The target is glutamine cyclotransferase from Oceanimonas.

Target sequence: MNRCSWWLWGMLWLSAPVAAVERLTVQVLEVLPHDINAFTQGLTWHDGQLFESTGLYGQSSLRRLSTRNGEADRQTRLSDSLFGEGVARVGEQLVQLTWREGLALVWRLPELELETAFSYEGEGWGLCFDGDSLWMSDGSATLQRRHPADFALQQRLTVRLQGRPQSRINDLACAGEYIYANVWKKAHILRIHKASGEVDGVIDAAPLLPLSGRVAHREAVLNGIAHNPDTGEFYLTGKWWPRLFRVRFVQASAAFANAEAGAVSAR

Starting nanobody, numbered sequentially like the target: EVQLVESGGGLVQTGDSLRLSCAASGSISKIIMMAWFRQAPGKQRELVARVFSTGEIKYADFAKVRFTISRDTAKQTVYLQMSSLRPEDTAVYYCAVLINVDEYWGQGTQVTVSS

Structure prediction before any mutation:
């Protein structure tokens, strides 16, 4: 009696779990005016207001914006030799990076009066505060964790999407266990797990481009992310965009449903 | 109006010392930072040293050992003590001051170090 026991002891390939990357898109909740002349480099939310850092030598500024109508009700210019970059709120202060000047400017709230500055090495791009640490980008794949009191470097964290370093990390928003990042000259936003540097979500914000009213210029890119922790909502804008968007990030499968709903609304 | 007056430059020999000074005058509110920059012929302007209102000091790598920045807050004056000077230190040295949100520059003072 033939009983071939087919012992299929193939080599046990323990497939490592592939890190799941959630695909998201933007759901626009509100459209606000934004200064078309603003070269947006940083955006942060605090207590019903937005604070914006703008770049370009000779045009750099720090601005307080109303979330009601998007208008600046307070603005101060930087010296012509400073290029404004990311901005974050730490207590009663705003910390604003500069591009190549090695200075992080410290502003007193609510008046936006320059109080002091910190030094750092290299370029400054994005900045956010997670309630404990400042997180800084420099256009590489590296995020720097910095102490809020003296700006001392505490940690470097490599941002990776499916094992590959993700460079050109620009403006940042801290939200819970995540850092949300613009990617320079890309219309997507990375959701970065703060503890690991792994990207576990990619938000497609390309649908905002035709809605932006942006100038016809290759530098008129998506940049500026602020998070409202009270609602979980985000504010997005771009360089030379006359519009600012209050949004929710939603799964891309919901984007299929939203596209069908949009077709019905167009009727 | 704010004015910066630089002094202390000149022609010296290798191994000599110089002390540069820069006095700020006029309607001076809050000084955030005072700094020395230099520009050699055909080169970009570069930081030498800076001192912040907090007392923090930052030196360029080439300056850390041989140069000392200091300030006299009462006189609104920043100093650069340069020692063991070398021909490569030949440059125009500029004072820069950040007062509130405005940056001010001096006219520059020439330092020439001969072999």
């Amino acid at each position: 009696m033939n009983r071939c026991s087919w012992w299929l002891w193939g080599m046990l390939w323990l497939s490592a779990p592939v890190a799941a990357v959630e695909r998201l898109t933007v759901q626009v909740l509100e459209v606000l005016p934004h200064d078309i002349n603003a070269f947006t480099q940083g955006l942060t939310w605090h207590d019903g207001q937005l604070f914006e850092s703008t770049g370009l030598y000779g045009q750099s500024s720090l601005r307080r914006l109303s979330t009601r109508n998007g208008e600046a009700d307070r603005q101060t210019r930087l010296s012509d030799s400073l290029f404004g970059e990311g901005v974050a709120r730490v207590g009663e202060q705003l910390v604003q990076l500069t591009w190549r000047e090695g200075l992080a400017l410290v502003w007193r709230l609510p008046e936006l009066e320059l109080e002091t500055a910190f030094s750092y090495e290299g370029e400054g791009w994005g900045l956010c505060f997670d309630g404990d640490s400042l997180w800084m980008s420099d256009g590489s794949a590296t995020l720097q964790r910095r102490h809020p009191a003296d700006f001392a470097l505490q940690q470097r964290l490599t941002v990776r999407l499916q094992g590959r370093p993700q460079s050109r990390i620009n403006d940042l928003a801290c939200a819970g266990e995540y850092i949300y990042a613009n990617v320079w000259k890309k219309a997507h936003i990375l959701r970065i797990h703060k503890a690991s540097g792994e990207v576990d979500g990619v938000i497609d914000a390309a649908p905002l481009l035709p809605l932006s009213g942006r100038v016809a210029h290759r530098e008129a890119v998506l940049n500026g992310i602020a998070h409202n922790p009270d609602t979980g909502e985000f504010y997005l804008t771009g360089k030379w965009w006359p519009r600012l968007f209050r949004v929710r990030f939603v799964q891309a499968s919901a984007a299929f449903a939203n596209a069908e709903a949009g077709a019905v609304s167009a009727r | 109006e704010v004015q910066l007056v630089e002094s202390g430059g000149g022609l010296v020999q290798t191994g000599d010392s110089l002390r540069l000074s820069c006095a700020a005058s006029g309607s001076i509110s809050k000084i955030i930072m005072m700094a020395w920059f230099r520009q050699a012929p055909g080169k970009q302007r570069e930081l030498v040293a800076r001192v912040f209102s907090t007392g923090e000091i930052k030196y360029a790598d080439f300056a850390k050992v041989r140069f000392t920045i200091s300030r006299d807050t009462a006189k609104q004056t920043v100093y650069l003590q340069m020692s063991s000077l070398r021909p490569e230190d030949t440059a125009v040295y500029y004072c820069a001051v950040l007062i509130n949100v405005d940056e001010y520059w001096g006219q520059g003072t020439q330092v020439t170090v001969s072999s």

All structures and outcomes here are computed predictions, and none comes from an experiment.

Q: What is the predicted consequence of Ile32Tyr, in the binder's CDR1, for target engagement?

A: Probably much weaker engagement. Ile32 rests against Leu114, Glu115 and Thr116 on a target strand, and with tyrosine the model cannot place the binder reliably. A long aromatic ring may not fit where a compact, branched side chain does. The starting sequence remains the working design.

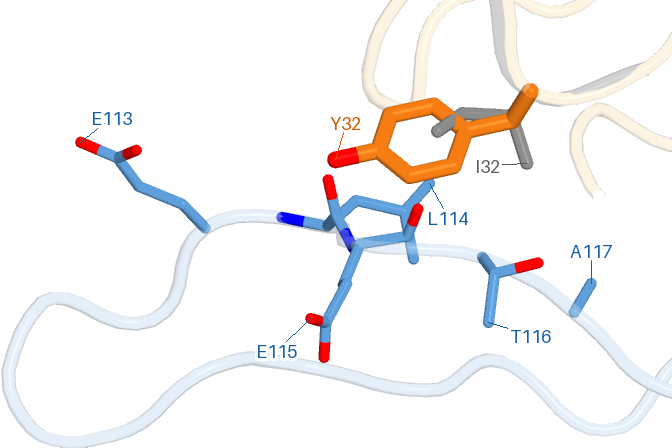
Ile32Tyr laid onto the earlier pose near target residues Glu113 to Ala117, with the old side chain gray, the new one orange and the target's residues blue. Here and below, any dashes link polar atoms that lie close in one sampled model; the discussion ignores those that don't recur across predictions.

Q: Does Ile32Arg make this binder stickier to the target?

A: No, it is predicted to be far less sticky, again without a dependable pose. We might imagine arginine pairing with the target's Glu115, but it also brings length and charge to a spot beside Leu114 that seems to suit a hydrocarbon. Ile32 stays.

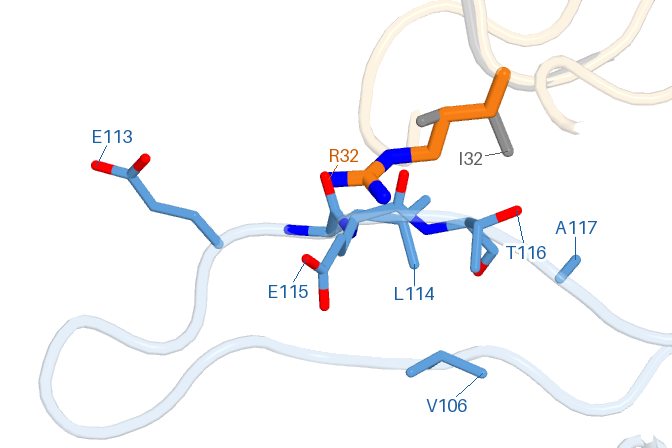
Ile32Arg laid onto the earlier pose, with target Val106 and Glu113 to Ala117.

Q: What binding outcome do we expect from Ile32Asp, relative to the working design?

A: Likely severely impaired. The binder's placement is uncertain here too, and since aspartate is small, bulk cannot be the whole story at this position. It probably loses the nonpolar contact with the target's Leu114 while putting a negative charge near Glu115. We keep isoleucine.

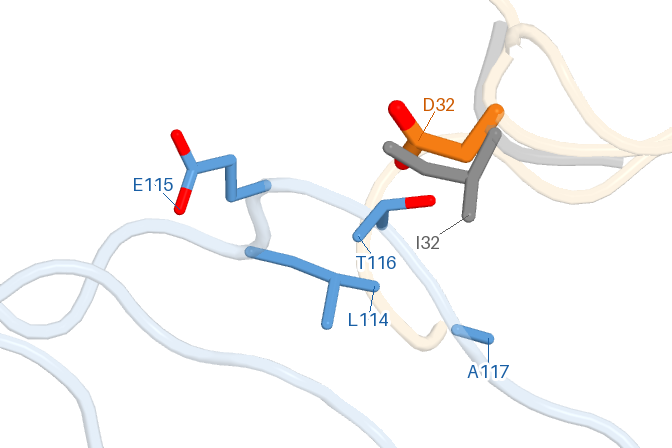
Ile32Asp laid onto the earlier pose, with target Leu114 to Ala117.

Q: Does Lys58Gly, in CDR2, reduce the binder's affinity for the target?

A: Yes, predicted affinity falls sharply. Lys58 forms a salt bridge with Glu121 in a target loop, and the glycine variant has no trustworthy bound structure. Glycine leaves nothing to reach that loop and may also loosen the binder's backbone. The mutation is dropped.

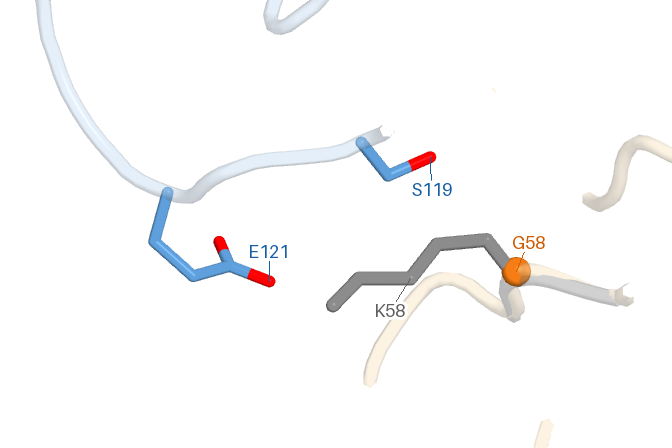
Lys58Gly laid onto the earlier pose, with target Ser119 and Glu121.

Q: What does the model predict for engagement with Lys58His?

A: Probably much stronger engagement. In place of the salt bridge, His58 hydrogen-bonds to the target's Ser119 and Glu121 and lies against Ser119. The gain comes even though the binder's Asp61 now sits near the like charge of Glu121. A salt bridge is evidently dispensable, and a polar ring that meets both target residues seems to serve better. This variant becomes the working design.

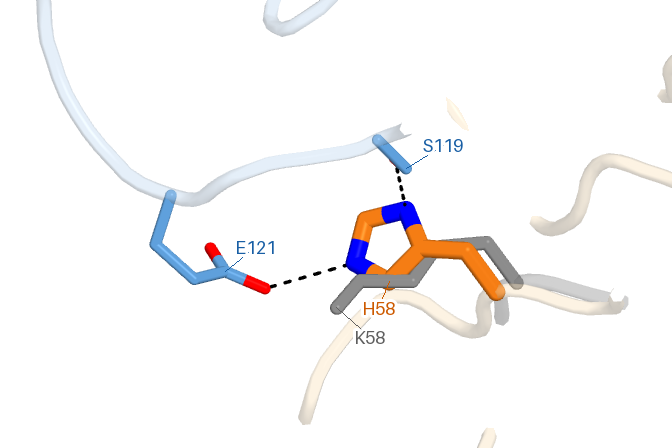
Lys58His, with target Ser119 and Glu121.

Q: Is the binder stickier with Arg50Gln, also in CDR2?

A: No, it is expected to be less sticky. Arg50 hydrogen-bonds to the backbone of the target's Glu101 and Gly102 and leans on Leu103. The shorter glutamine loses those bonds and only grazes Leu103 and Ser119. Elsewhere, the binder's Met33 leaves Leu103 and His58 loses its bond to Ser119, so arginine may help seat its neighbors as well. Arg50 is retained.

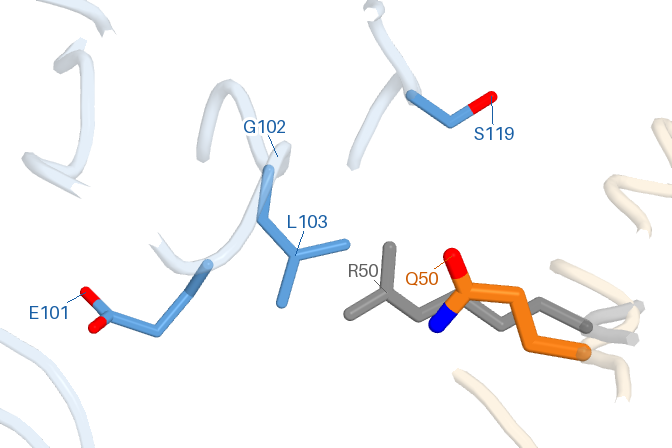
Arg50Gln, with target Glu101, Gly102, Leu103 and Ser119.

Q: How is Phe52His, in the same loop, expected to bind compared with the working design?

A: Likely far worse. Phe52 covers the target's Leu103, Ala117, Phe118 and Ser119, a largely nonpolar stretch of strand surface. With histidine, no convincing complex emerges. Its smaller, more polar ring is presumably a poor match for that patch, so Phe52 stays.

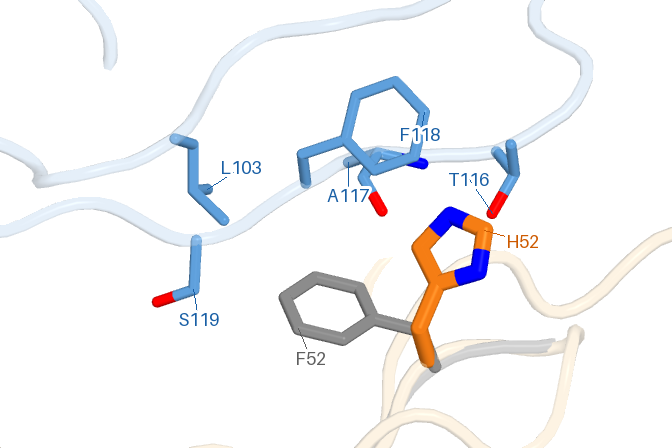
Phe52His laid onto the earlier pose, with target Leu103 and Thr116 to Ser119.

Q: Does Phe52Trp lower affinity?

A: Yes, computed affinity drops steeply, and the pose is again unreliable. Tryptophan is aromatic and largely hydrophobic, but its double ring may be too big for the space by the target's Leu103 and Ala117. Taken with histidine, this suggests that both size and polarity matter here. We keep phenylalanine.

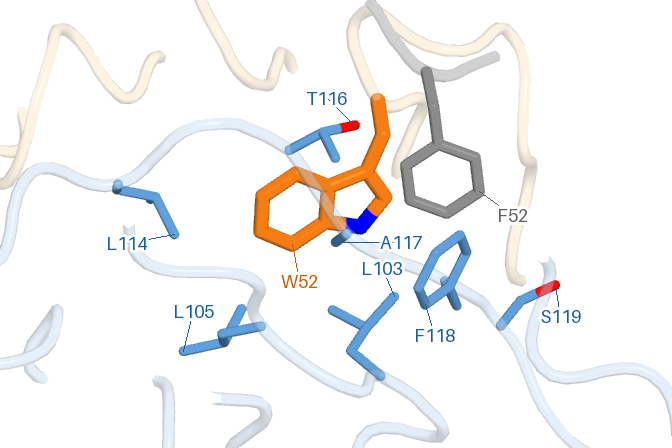
Phe52Trp, with target Leu103, Leu105, Leu114 and Thr116 to Ser119.

Q: What should Ser53Asn, next door in CDR2, do to target engagement?

A: The prediction is stronger engagement. Ser53 hydrogen-bonds to the target's Thr116. Asparagine keeps a bond to that residue and adds one to the backbone of Glu115. Its amide reaches farther than a hydroxyl and can both donate and accept, which plausibly suits the exposed polar groups of this strand. Asn53 joins His58 in the working design.

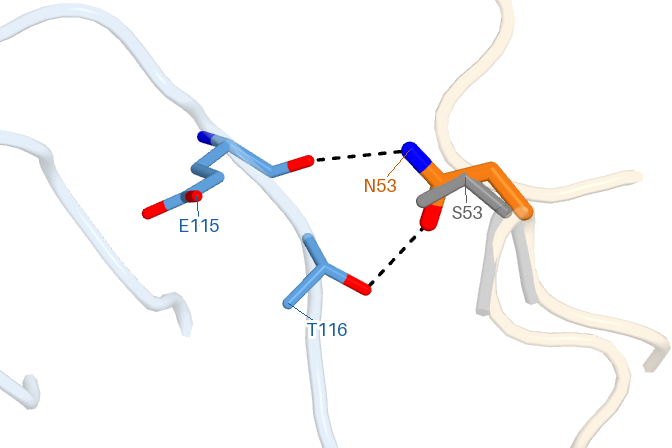
Ser53Asn, with target Glu115 and Thr116.

Q: Does Asn100Ile, in CDR3, give a stickier binder?

A: No, the modelled binder is far less sticky. Asparagine and isoleucine both merely brush the target's Leu114, so the local contact explains little. The losses lie elsewhere: the binder's Lys30, Met33 and Val101 come away from the target's Glu115, Leu103 and Leu114, respectively. Asn100 may help shape the loop that positions them, and it stays.

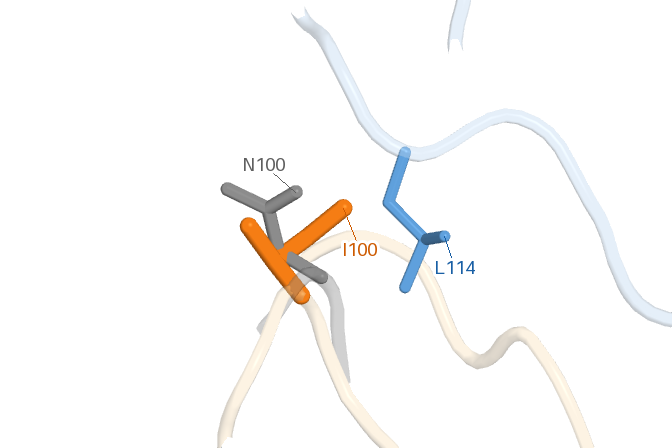
Asn100Ile, with target Leu114.

Q: What binding do we expect from Asn100Phe, against the working design?

A: Likely impaired, though less than with isoleucine. Phenylalanine settles against the target's Glu113 and Leu114, making more contact than asparagine does, so the contacts do not account for the decline. Both hydrophobic replacements are consistent with asparagine having a structural role in the binder. This mutation is set aside too.

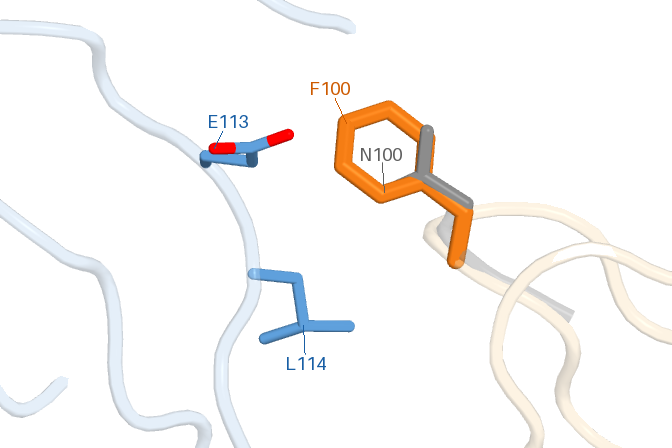
Asn100Phe, with target Glu113 and Leu114.

Q: Back in CDR1, does Ile32Val reduce affinity?

A: No, predicted affinity seems about steady. Valine gives up the contact with the target's Glu115 but still meets Leu114 and Thr116. Unlike tyrosine, arginine and aspartate, it is compact, branched and nonpolar, which appears to be what this position needs. With no clear gain, the working design keeps Ile32.

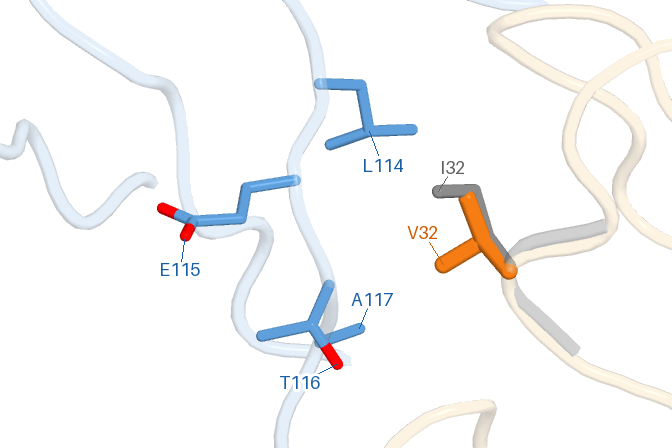
Ile32Val, with target Leu114 to Ala117.

Q: What is the predicted effect on engagement of Glu103Met, in the binder's CDR3?

A: Probably stronger engagement. In the working design, Glu103 hydrogen-bonds to Ser81 in a target loop. Methionine instead lies against Ser81 and bonds to Ser79 through its own backbone, while the binder's framework residue Trp105 picks up a hydrogen bond to Ser81. A flexible, uncharged side chain may let this part of the binder settle closer without the cost of stripping water from a carboxylate. Met103 is carried forward with Asn53 and His58.

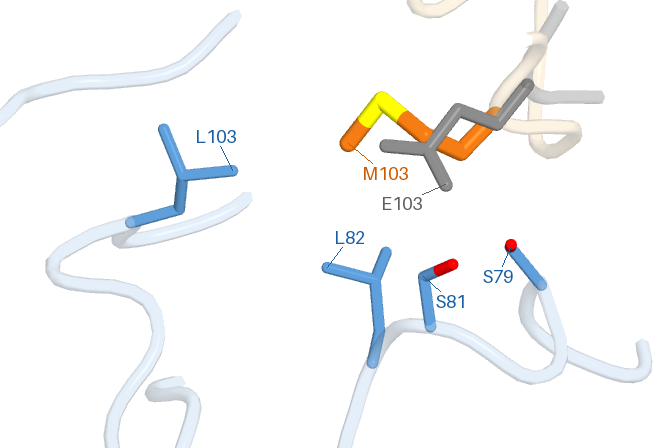
Glu103Met, with target Ser79, Ser81, Leu82 and Leu103.

Q: Does Arg50Tyr make the binder stickier?

A: No, less sticky, by the model's estimate. Tyrosine keeps the contact with the target's Leu103 and a hydrogen bond to the Glu101 backbone, but loses the bond to Gly102. The binder's Met33 again parts from Leu103. A hydroxyl on a rigid ring seems only a partial substitute for arginine's broad, hydrogen-donating tip, so Arg50 remains.

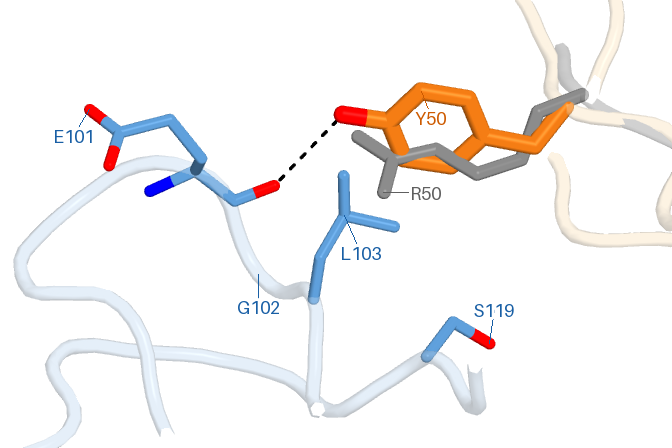
Arg50Tyr, with target Glu101, Gly102, Leu103 and Ser119.

Q: Where do we expect binding to stand with His58Gln, relative to the working design?

A: Likely comparable. In the current model, His58 rests against the target's Ser119 and Glu121 without the hydrogen bonds seen earlier. Glutamine also rests against Ser119 and hydrogen-bonds to Glu121. Spanning these residues with a medium-sized polar side chain therefore seems to matter more than the ring or any particular bond. His58 stays.

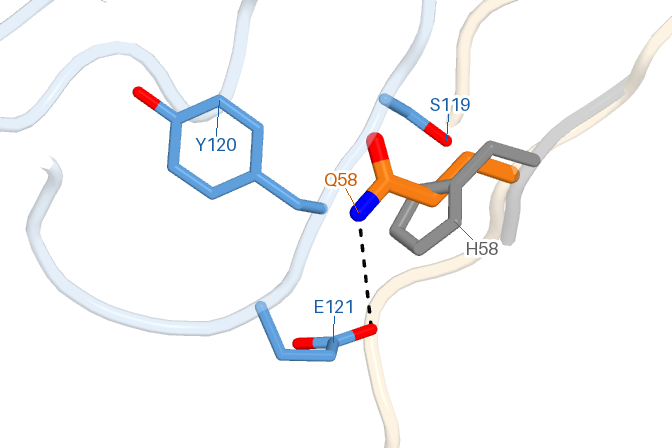
His58Gln, with target Ser119, Tyr120 and Glu121.

Q: Does Arg50Phe cost the binder affinity?

A: Yes, affinity is predicted to decrease. Phenylalanine sits against the target's Leu103 and Ser119, but its ring cannot hydrogen-bond to the backbone of Glu101 or Gly102. As with glutamine and tyrosine, the binder's Met33 loses Leu103. Nonpolar contact apparently cannot replace arginine's grip on this target loop, and Arg50 is kept.

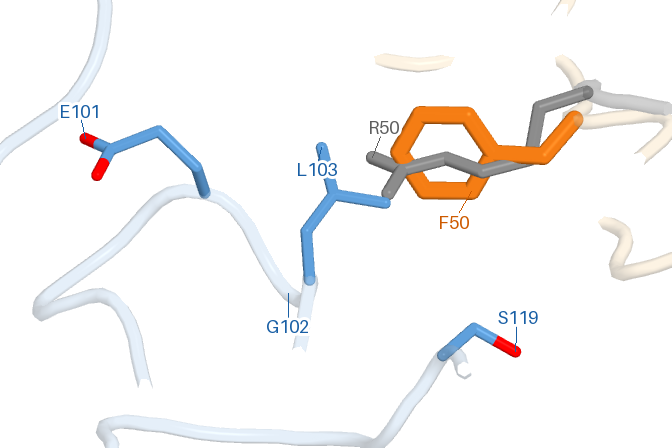
Arg50Phe, with target Glu101, Gly102, Leu103 and Ser119.

The best design overall is Ser53Asn/Lys58His/Glu103Met. It is predicted to bind far better than the starting nanobody, and its interface is modelled with confidence.

Final sequence: EVQLVESGGGLVQTGDSLRLSCAASGSISKIIMMAWFRQAPGKQRELVARVFNTGEIHYADFAKVRFTISRDTAKQTVYLQMSSLRPEDTAVYYCAVLINVDMYWGQGTQVTVSS

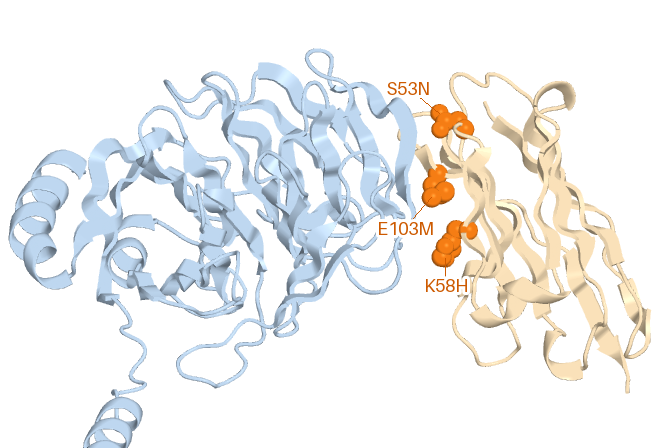
The whole final complex, with the target pale blue, the binder pale orange and the side chains that differ from the start as orange spheres.

So what does this target want from a binder? At the center, the predictions favor closely fitted nonpolar side chains: isoleucine or valine at binder position 32 against the target's Leu114 and Thr116, and phenylalanine at 52 over Leu103 and Ala117 to Ser119. The binder's Met33 and Val101 add packing, and Val101 bonds backbone to backbone with the target's Ser79, though neither position was varied.

Around that center, they favor arginine at 50 for the backbone of the target's Glu101 and Gly102, asparagine at 53 for Glu115 and Thr116, histidine or glutamine at 58 for Ser119 and Glu121, and methionine over glutamate at 103 beside Ser79 and Ser81.

They argue against bulk or charge at binder position 32, a larger or more polar ring at 52, glycine at 58, and trading Arg50 for an amide or an aromatic ring. They also disfavor hydrophobic replacements for Asn100, even one that touches more of the target.